# Mutating a helical minibinder against ZapA

The site on ZapA, a bacterial cell division protein, mixes hydrophobic side chains from helices and strands with charged and amide groups. A binder has to cover the oily surface without cutting polar groups off from water or a bonding partner. The candidate here is a 70-residue minibinder with two helices.

Target sequence: MSNIEISLRIFGRDLTLACPPKEKENLIKAAKLLNEELDNINDKNNALIIAGLTLANKLLTNNPNSNNVDNIDYSKIIKKIENVLEK

Starting binder: SSSSEDDDEEIEKLSENIPILRALIRAVEKAIEKAEKKGEDGDDIKILKIILAIFIIALAILEEEKKELS

Nothing here is measured in a laboratory; all structures and outcomes are computed. Each trial is compared with the parent sequence, the best design so far.

## 1. L24F and E65H

Binder Leu24, in helix 1, packs against target Leu53, Ile77 and Ile78, while Glu65, in helix 2, forms a salt bridge with target Arg13. There is reason to expect that these mutations make binding much weaker. Phe24 loses Ile77, His65 hydrogen-bonds to Arg13, and other helix 1 contacts disappear. The ring may fit poorly, although either mutation could be responsible.

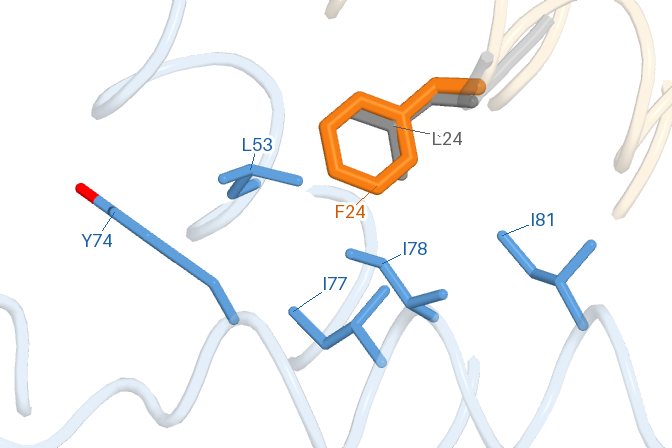
L24F beside target Leu53, Ile77 and Ile78, with the old side chain gray, the new one orange and target residues blue. Throughout, dashed lines are the polar contacts of just the one model drawn; the text follows the consensus of the predictions, so the two can differ.

## 2. L24Y and L62R

Binder Leu24 changes again, along with Leu62, which rests on target Leu48. When these mutations are introduced, the predicted complex is far weaker. No reliable pose emerges, so new contacts are unknown. Both mutations bring polar groups to hydrophobic surfaces, a plausible cost.

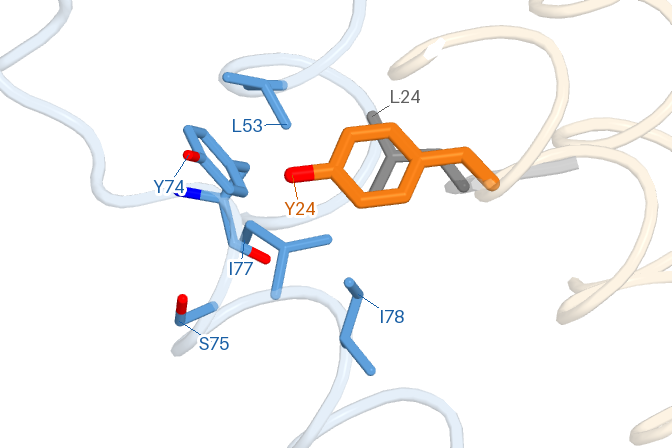
L24Y overlaid on the parent's pose, near target Leu53, Ile77 and Ile78.

## 3. L24M and E64F

Binder Leu24 now changes together with Glu64, another salt-bridge partner of target Arg13. The edited binder is expected to bind less strongly. Met24 retains only target Leu53, and Phe64 finds no stable partner. Leucine's branched shape may suit position 24, but the lost salt bridge is an alternative explanation.

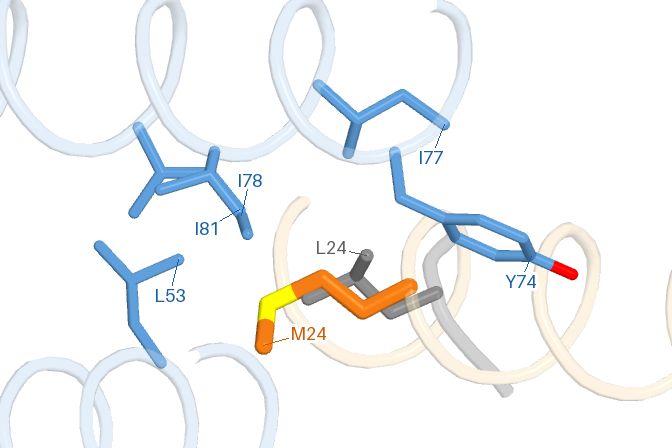
L24M with target Leu53, Ile77 and Ile78.

## 4. I47L, I57R and A58G

In binder helix 2, Ile47 touches target Leu59 and Ala58 touches target Leu48. Ile57 sits among target Leu8, Ile10, Leu27, Ala30, Ala31 and Leu34. Predicted affinity following these mutations turns out far lower, and the binder cannot be placed with confidence. Arginine would bury a charge in a hydrophobic pocket, and glycine may loosen the helix, but their effects are not separated.

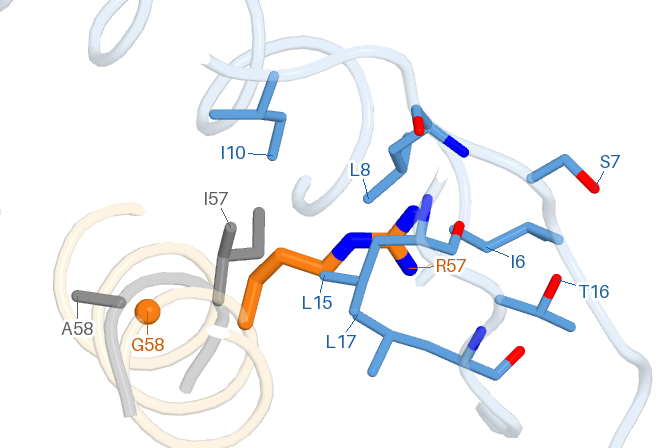
I57R and A58G overlaid on the parent's pose, near target Leu8, Ile10 and Leu15.

## 5. K13Q and A31Q

In binder helix 1, Lys13 grazes target Asn45 and Asn46, and Ala31 packs against target Ile81. These mutations make for an essentially unchanged binder in the prediction. Gln13 brushes Asn46 and Gln31 brushes target Asn71 and Tyr74. The pose shifts, and new helix 2 contacts may offset those lost by helix 1.

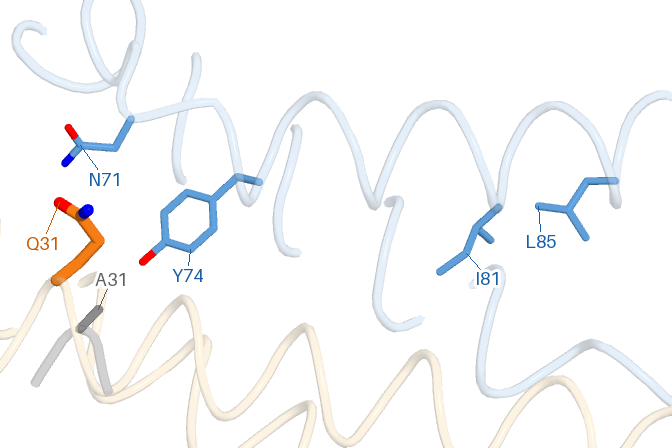
A31Q with target Asn71, Tyr74 and Ile81.

## 6. V28T and E65M

Binder Val28 packs against target Ile81, and Glu65 pairs with target Arg13. There is reason to expect that these mutations make binding stronger, and both enter the parent sequence. Thr28 only skims Ile81, while Met65 lightly touches target Phe11, Arg13 and Leu48. Binder Ile61 also gains Phe11. A flexible apolar chain may suit this partly hydrophobic corner, although the new contacts are too light to explain much.

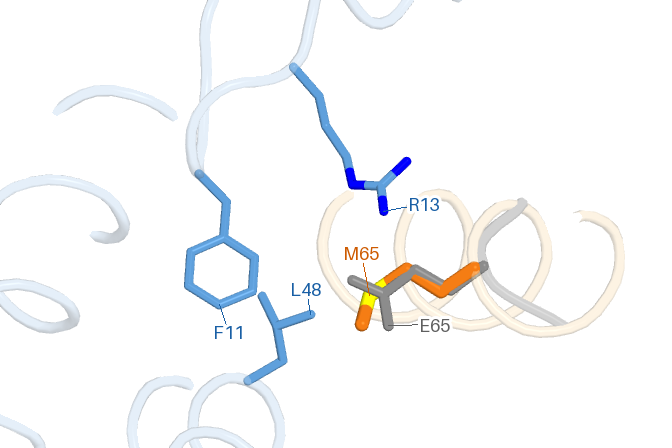
E65M with target Phe11, Arg13 and Leu48.

## 7. I50V, A53L and I57M

Binder Ile50 touches target Asn26 and Lys29, Ala53 touches target Asn26 and Leu27, and Ile57 occupies its hydrophobic pocket. When these mutations are introduced, the modelled complex is about as tight as before. Val50 makes only light contacts, Leu53 keeps the same partners, and Met57 trades target Leu34 for Leu15 and Leu17. This face apparently accepts several apolar shapes.

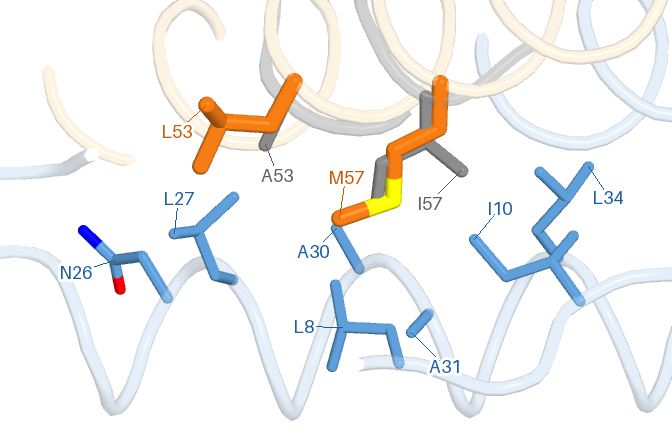
I57M and A53L with target Leu8, Ile10, Asn26 and Leu27.

## 8. L62T, E64Q and E68D

Near the end of binder helix 2, Leu62 packs against target Leu48, while Glu64 and Glu68 both pair with target Arg13. With these mutations, the binder is predicted to bind more strongly, and all three are carried forward.

Thr62 barely reaches Leu48, and Asp68 keeps its salt bridge. Gln64 hydrogen-bonds to Arg13 and the backbone of target Asp14, while binder Ile61 exchanges target Phe11 for Arg13 and Leu15. An amide can both donate and accept hydrogen bonds, which may suit this strand, but no mutation can be credited alone.

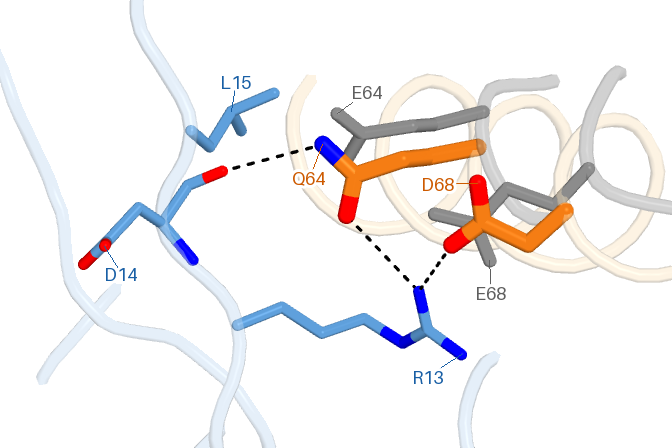
E64Q and E68D with target Arg13, Asp14 and Leu15.

## 9. I54W and F55Y

Midway along binder helix 2, Ile54 packs against target Ala30, Leu34 and Leu55, and Phe55 lies on target Gly52 and Ala56. Computed affinity following these mutations turns out much lower. Trp54 hydrogen-bonds to the Ala30 backbone and reaches target Leu33 and Leu59 but loses Leu34. Tyr55 retains only Gly52. The bulky indole may disturb the fit, since binder Leu24 also loses target Ile77.

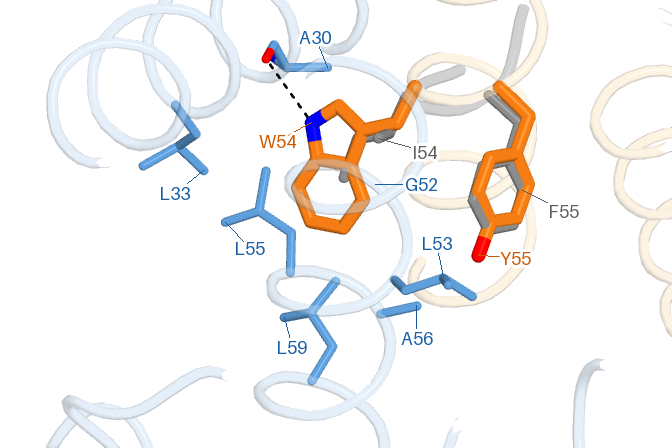
I54W and F55Y with target Ala30, Leu33, Gly52 and Leu55.

## 10. N17R and I20V

In binder helix 1, Asn17 hydrogen-bonds to target Asn46 and touches target Ile49, while Ile20 packs against Ile49 and target Tyr74. These mutations make for a far worse predicted binder. Both positions keep their partners, and Arg17 adds a hydrogen bond to the backbone of target Asn45. Binder Lys13 and Glu40 lose peripheral contacts, but these hardly explain so large a drop.

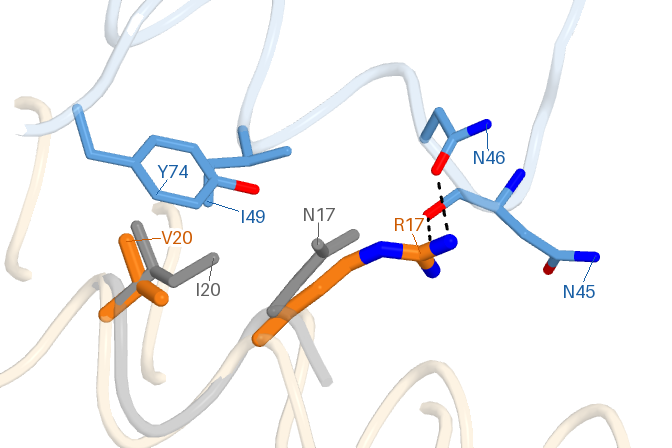
N17R and I20V with target Asn45, Asn46, Ile49 and Tyr74.

## 11. A58R and D68L

Binder Ala58 rests against target Leu48, and Asp68 pairs with target Arg13. There is reason to expect that these mutations make binding much weaker. The pose is too uncertain to assign contacts. Arginine probably lacks room where alanine sits, and leucine cannot form the salt bridge; either could matter.

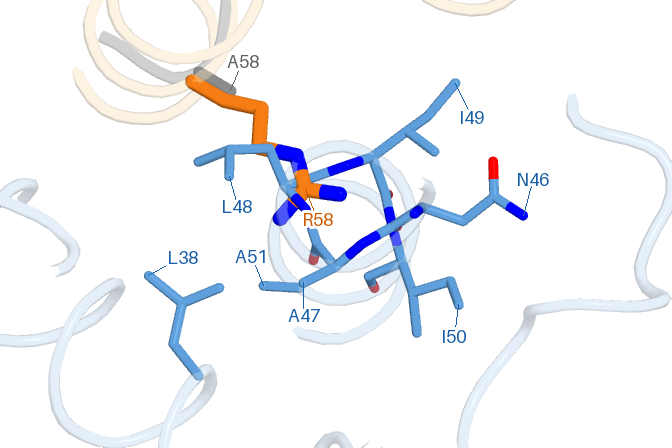
A58R overlaid on the parent's pose, near target Ala47, Leu48 and Ile49.

## 12. L48N and F55Y

Binder Leu48 packs against target Val84, and Phe55 covers target Gly52 and Ala56. When these mutations are introduced, the predicted complex is weaker. Asn48 just reaches target Leu60, Tyr55 again loses Ala56, and helix 1 loses target Tyr74, Ile77 and Ile78. Added polarity may unsettle this hydrophobic region, though neither mutation is isolated.

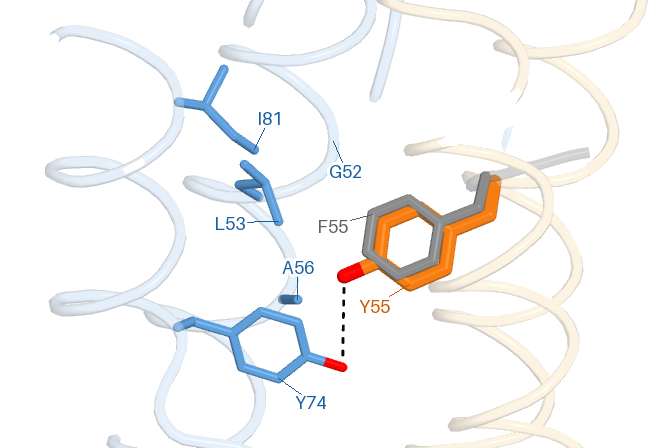
F55Y with target Gly52, Leu53 and Ala56.

## 13. E10T and I50T

Binder Glu10 touches target Asn45, and Ile50 touches target Lys29. With these mutations, the binder is expected to bind about as strongly. Thr10 hydrogen-bonds to Asn45 and Thr50 to target Asn26. Such bonds probably replace similar ones to water, leaving little net gain.

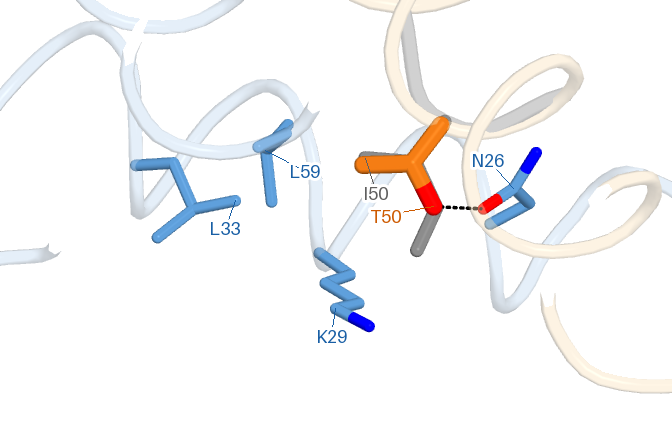
I50T with target Asn26 and Lys29.

## 14. I57A and Q64R

Binder Ile57 fills the pocket around target Ile10 and Leu27, and Gln64 bonds to target Arg13 and the Asp14 backbone. Predicted affinity following these mutations turns out roughly unchanged. Ala57 only brushes target Ile10, Ala30 and Leu34. Arg64 loses Arg13 but keeps the backbone bond and packs against target Leu15. New packing by binder Ile56 and Ala60 may compensate, so a full pocket seems dispensable here.

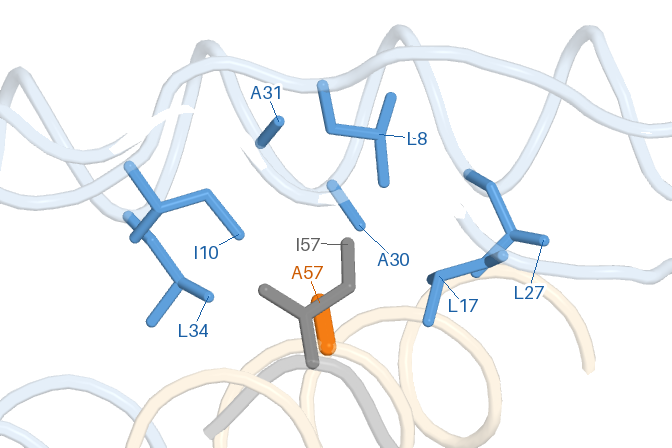
I57A with target Ile10, Leu27, Ala30 and Leu34.

## 15. A53E and A60Q

Binder Ala53 touches target Asn26 and Leu27, and Ala60 touches target Leu15. These mutations make for a worse binder in the prediction. Glu53 keeps Leu27 but lies close to target Glu23, while Gln60 packs against Leu15 and target Leu17. Repulsion between the glutamates is a likely cause, although Gln60 may contribute.

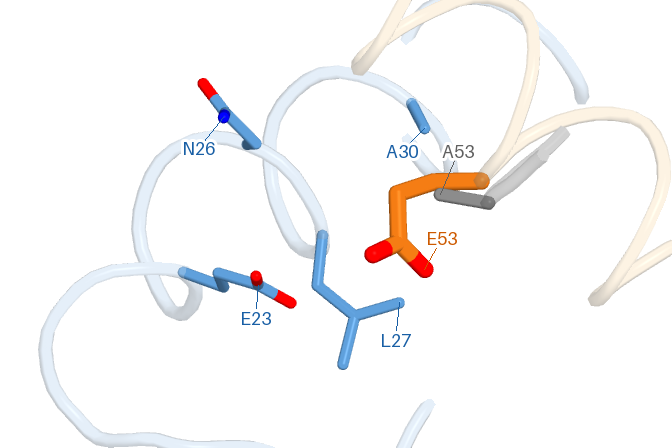
A53E with target Glu23, Asn26 and Leu27.

## 16. E10D and L48A

Binder Glu10 contacts target Asn45, and Leu48 contacts target Val84. There is reason to expect that these mutations make binding neither stronger nor weaker. Asp10 hydrogen-bonds to Asn45, and Ala48 touches target Leu85 instead of Val84. Bulk at binder position 48 seems unnecessary, so the loss in trial 12 probably has another cause.

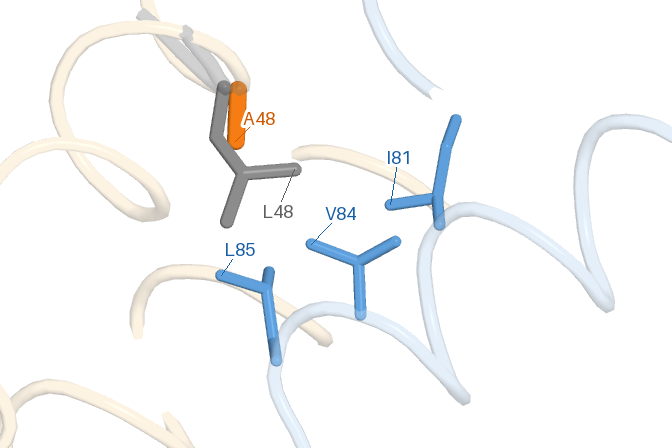
L48A with target Ile81, Val84 and Leu85.

## 17. E9A and A53W

Binder Glu9 has no lasting target contact, and Ala53 touches target Asn26 and Leu27. When these mutations are introduced, the predicted complex is tighter, and both join the parent sequence.

Ala9 likewise has no partner. Trp53 packs against target Cys19, Glu23, Asn26 and Leu27 and hydrogen-bonds to Glu23, while binder Lys49 gains a salt bridge to that glutamate. The indole offers a broad surface and a hydrogen-bond donor, which neither leucine nor glutamate supplies. It is the likelier source of the gain, though it is not tested alone.

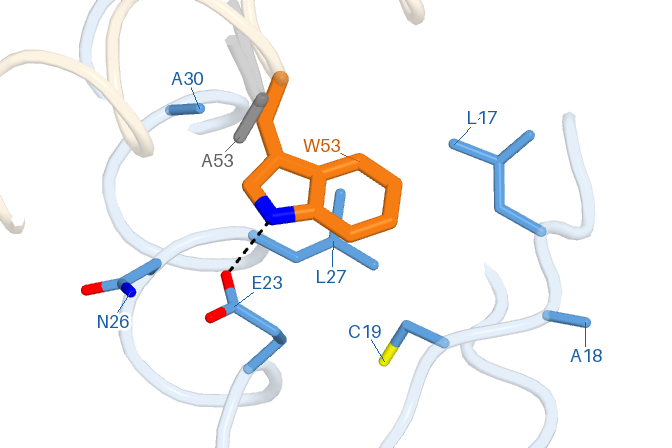
A53W with target Cys19, Glu23, Asn26 and Leu27.

## 18. N17Q, G42D and F55Y

Binder Asn17 contacts target Asn46 and Ile49, Gly42 has no steady partner, and Phe55 lies on target Gly52 and Ala56. The edited binder is expected to bind about as strongly, so the parent sequence stands. Gln17 keeps its partners and adds a bond to the backbone of target Asn45, Asp42 stays unengaged, and Tyr55 again loses Ala56. Tyrosine is tolerated here, which suggests that its companion mutations matter in trials 9 and 12.

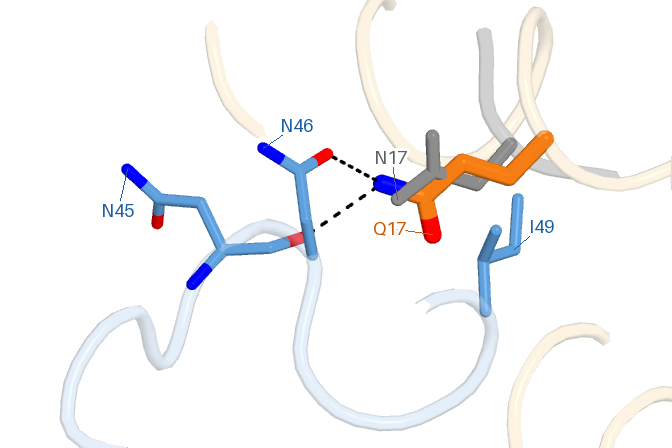
N17Q with target Asn45, Asn46 and Ile49.

## What the predictions favor against ZapA

The best design comes from trial 17 and carries E9A, V28T, A53W, L62T, E64Q, E65M and E68D. Its interface is modelled with confidence, and it is predicted to bind far better than the starting binder.

Final binder: SSSSEDDDAEIEKLSENIPILRALIRATEKAIEKAEKKGEDGDDIKILKIILWIFIIALAITEQMKKDLS

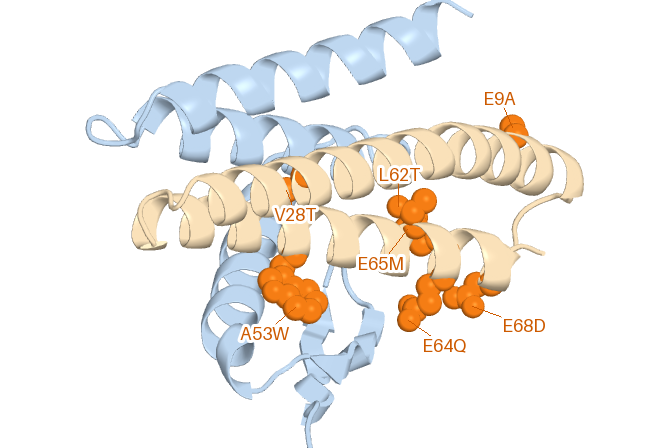
The final complex, with the target pale blue, the binder pale orange and side chains that differ from the start as orange spheres.

The predictions favor a hydrophobic core carried by binder Ile47, Ile51, Ile54, Phe55, Ile57, Ala58 and Ile61. Helix 1 adds Ile20 and Leu21 against target Ile49, Leu24 against target Leu53 and Ile77, and the Asn17 amide bonded to target Asn46. Binder positions 48 and 57 tolerate smaller apolar residues, and position 50 accepts valine or threonine.

At the edges, they favor tryptophan at binder position 53 beside target Glu23. Around target Arg13, they favor methionine at binder position 65, aspartate at 68 and a residue at 64 that can bond to the target's Asp14 backbone.

They disfavor replacing binder Leu24 or Ala58, tryptophan at 54, an acid at 53, and arginine at 57 or 62 against hydrophobic surface. The combination of N17R and I20V also fares poorly. Because every trial combines mutations, each preference for a single position remains an inference.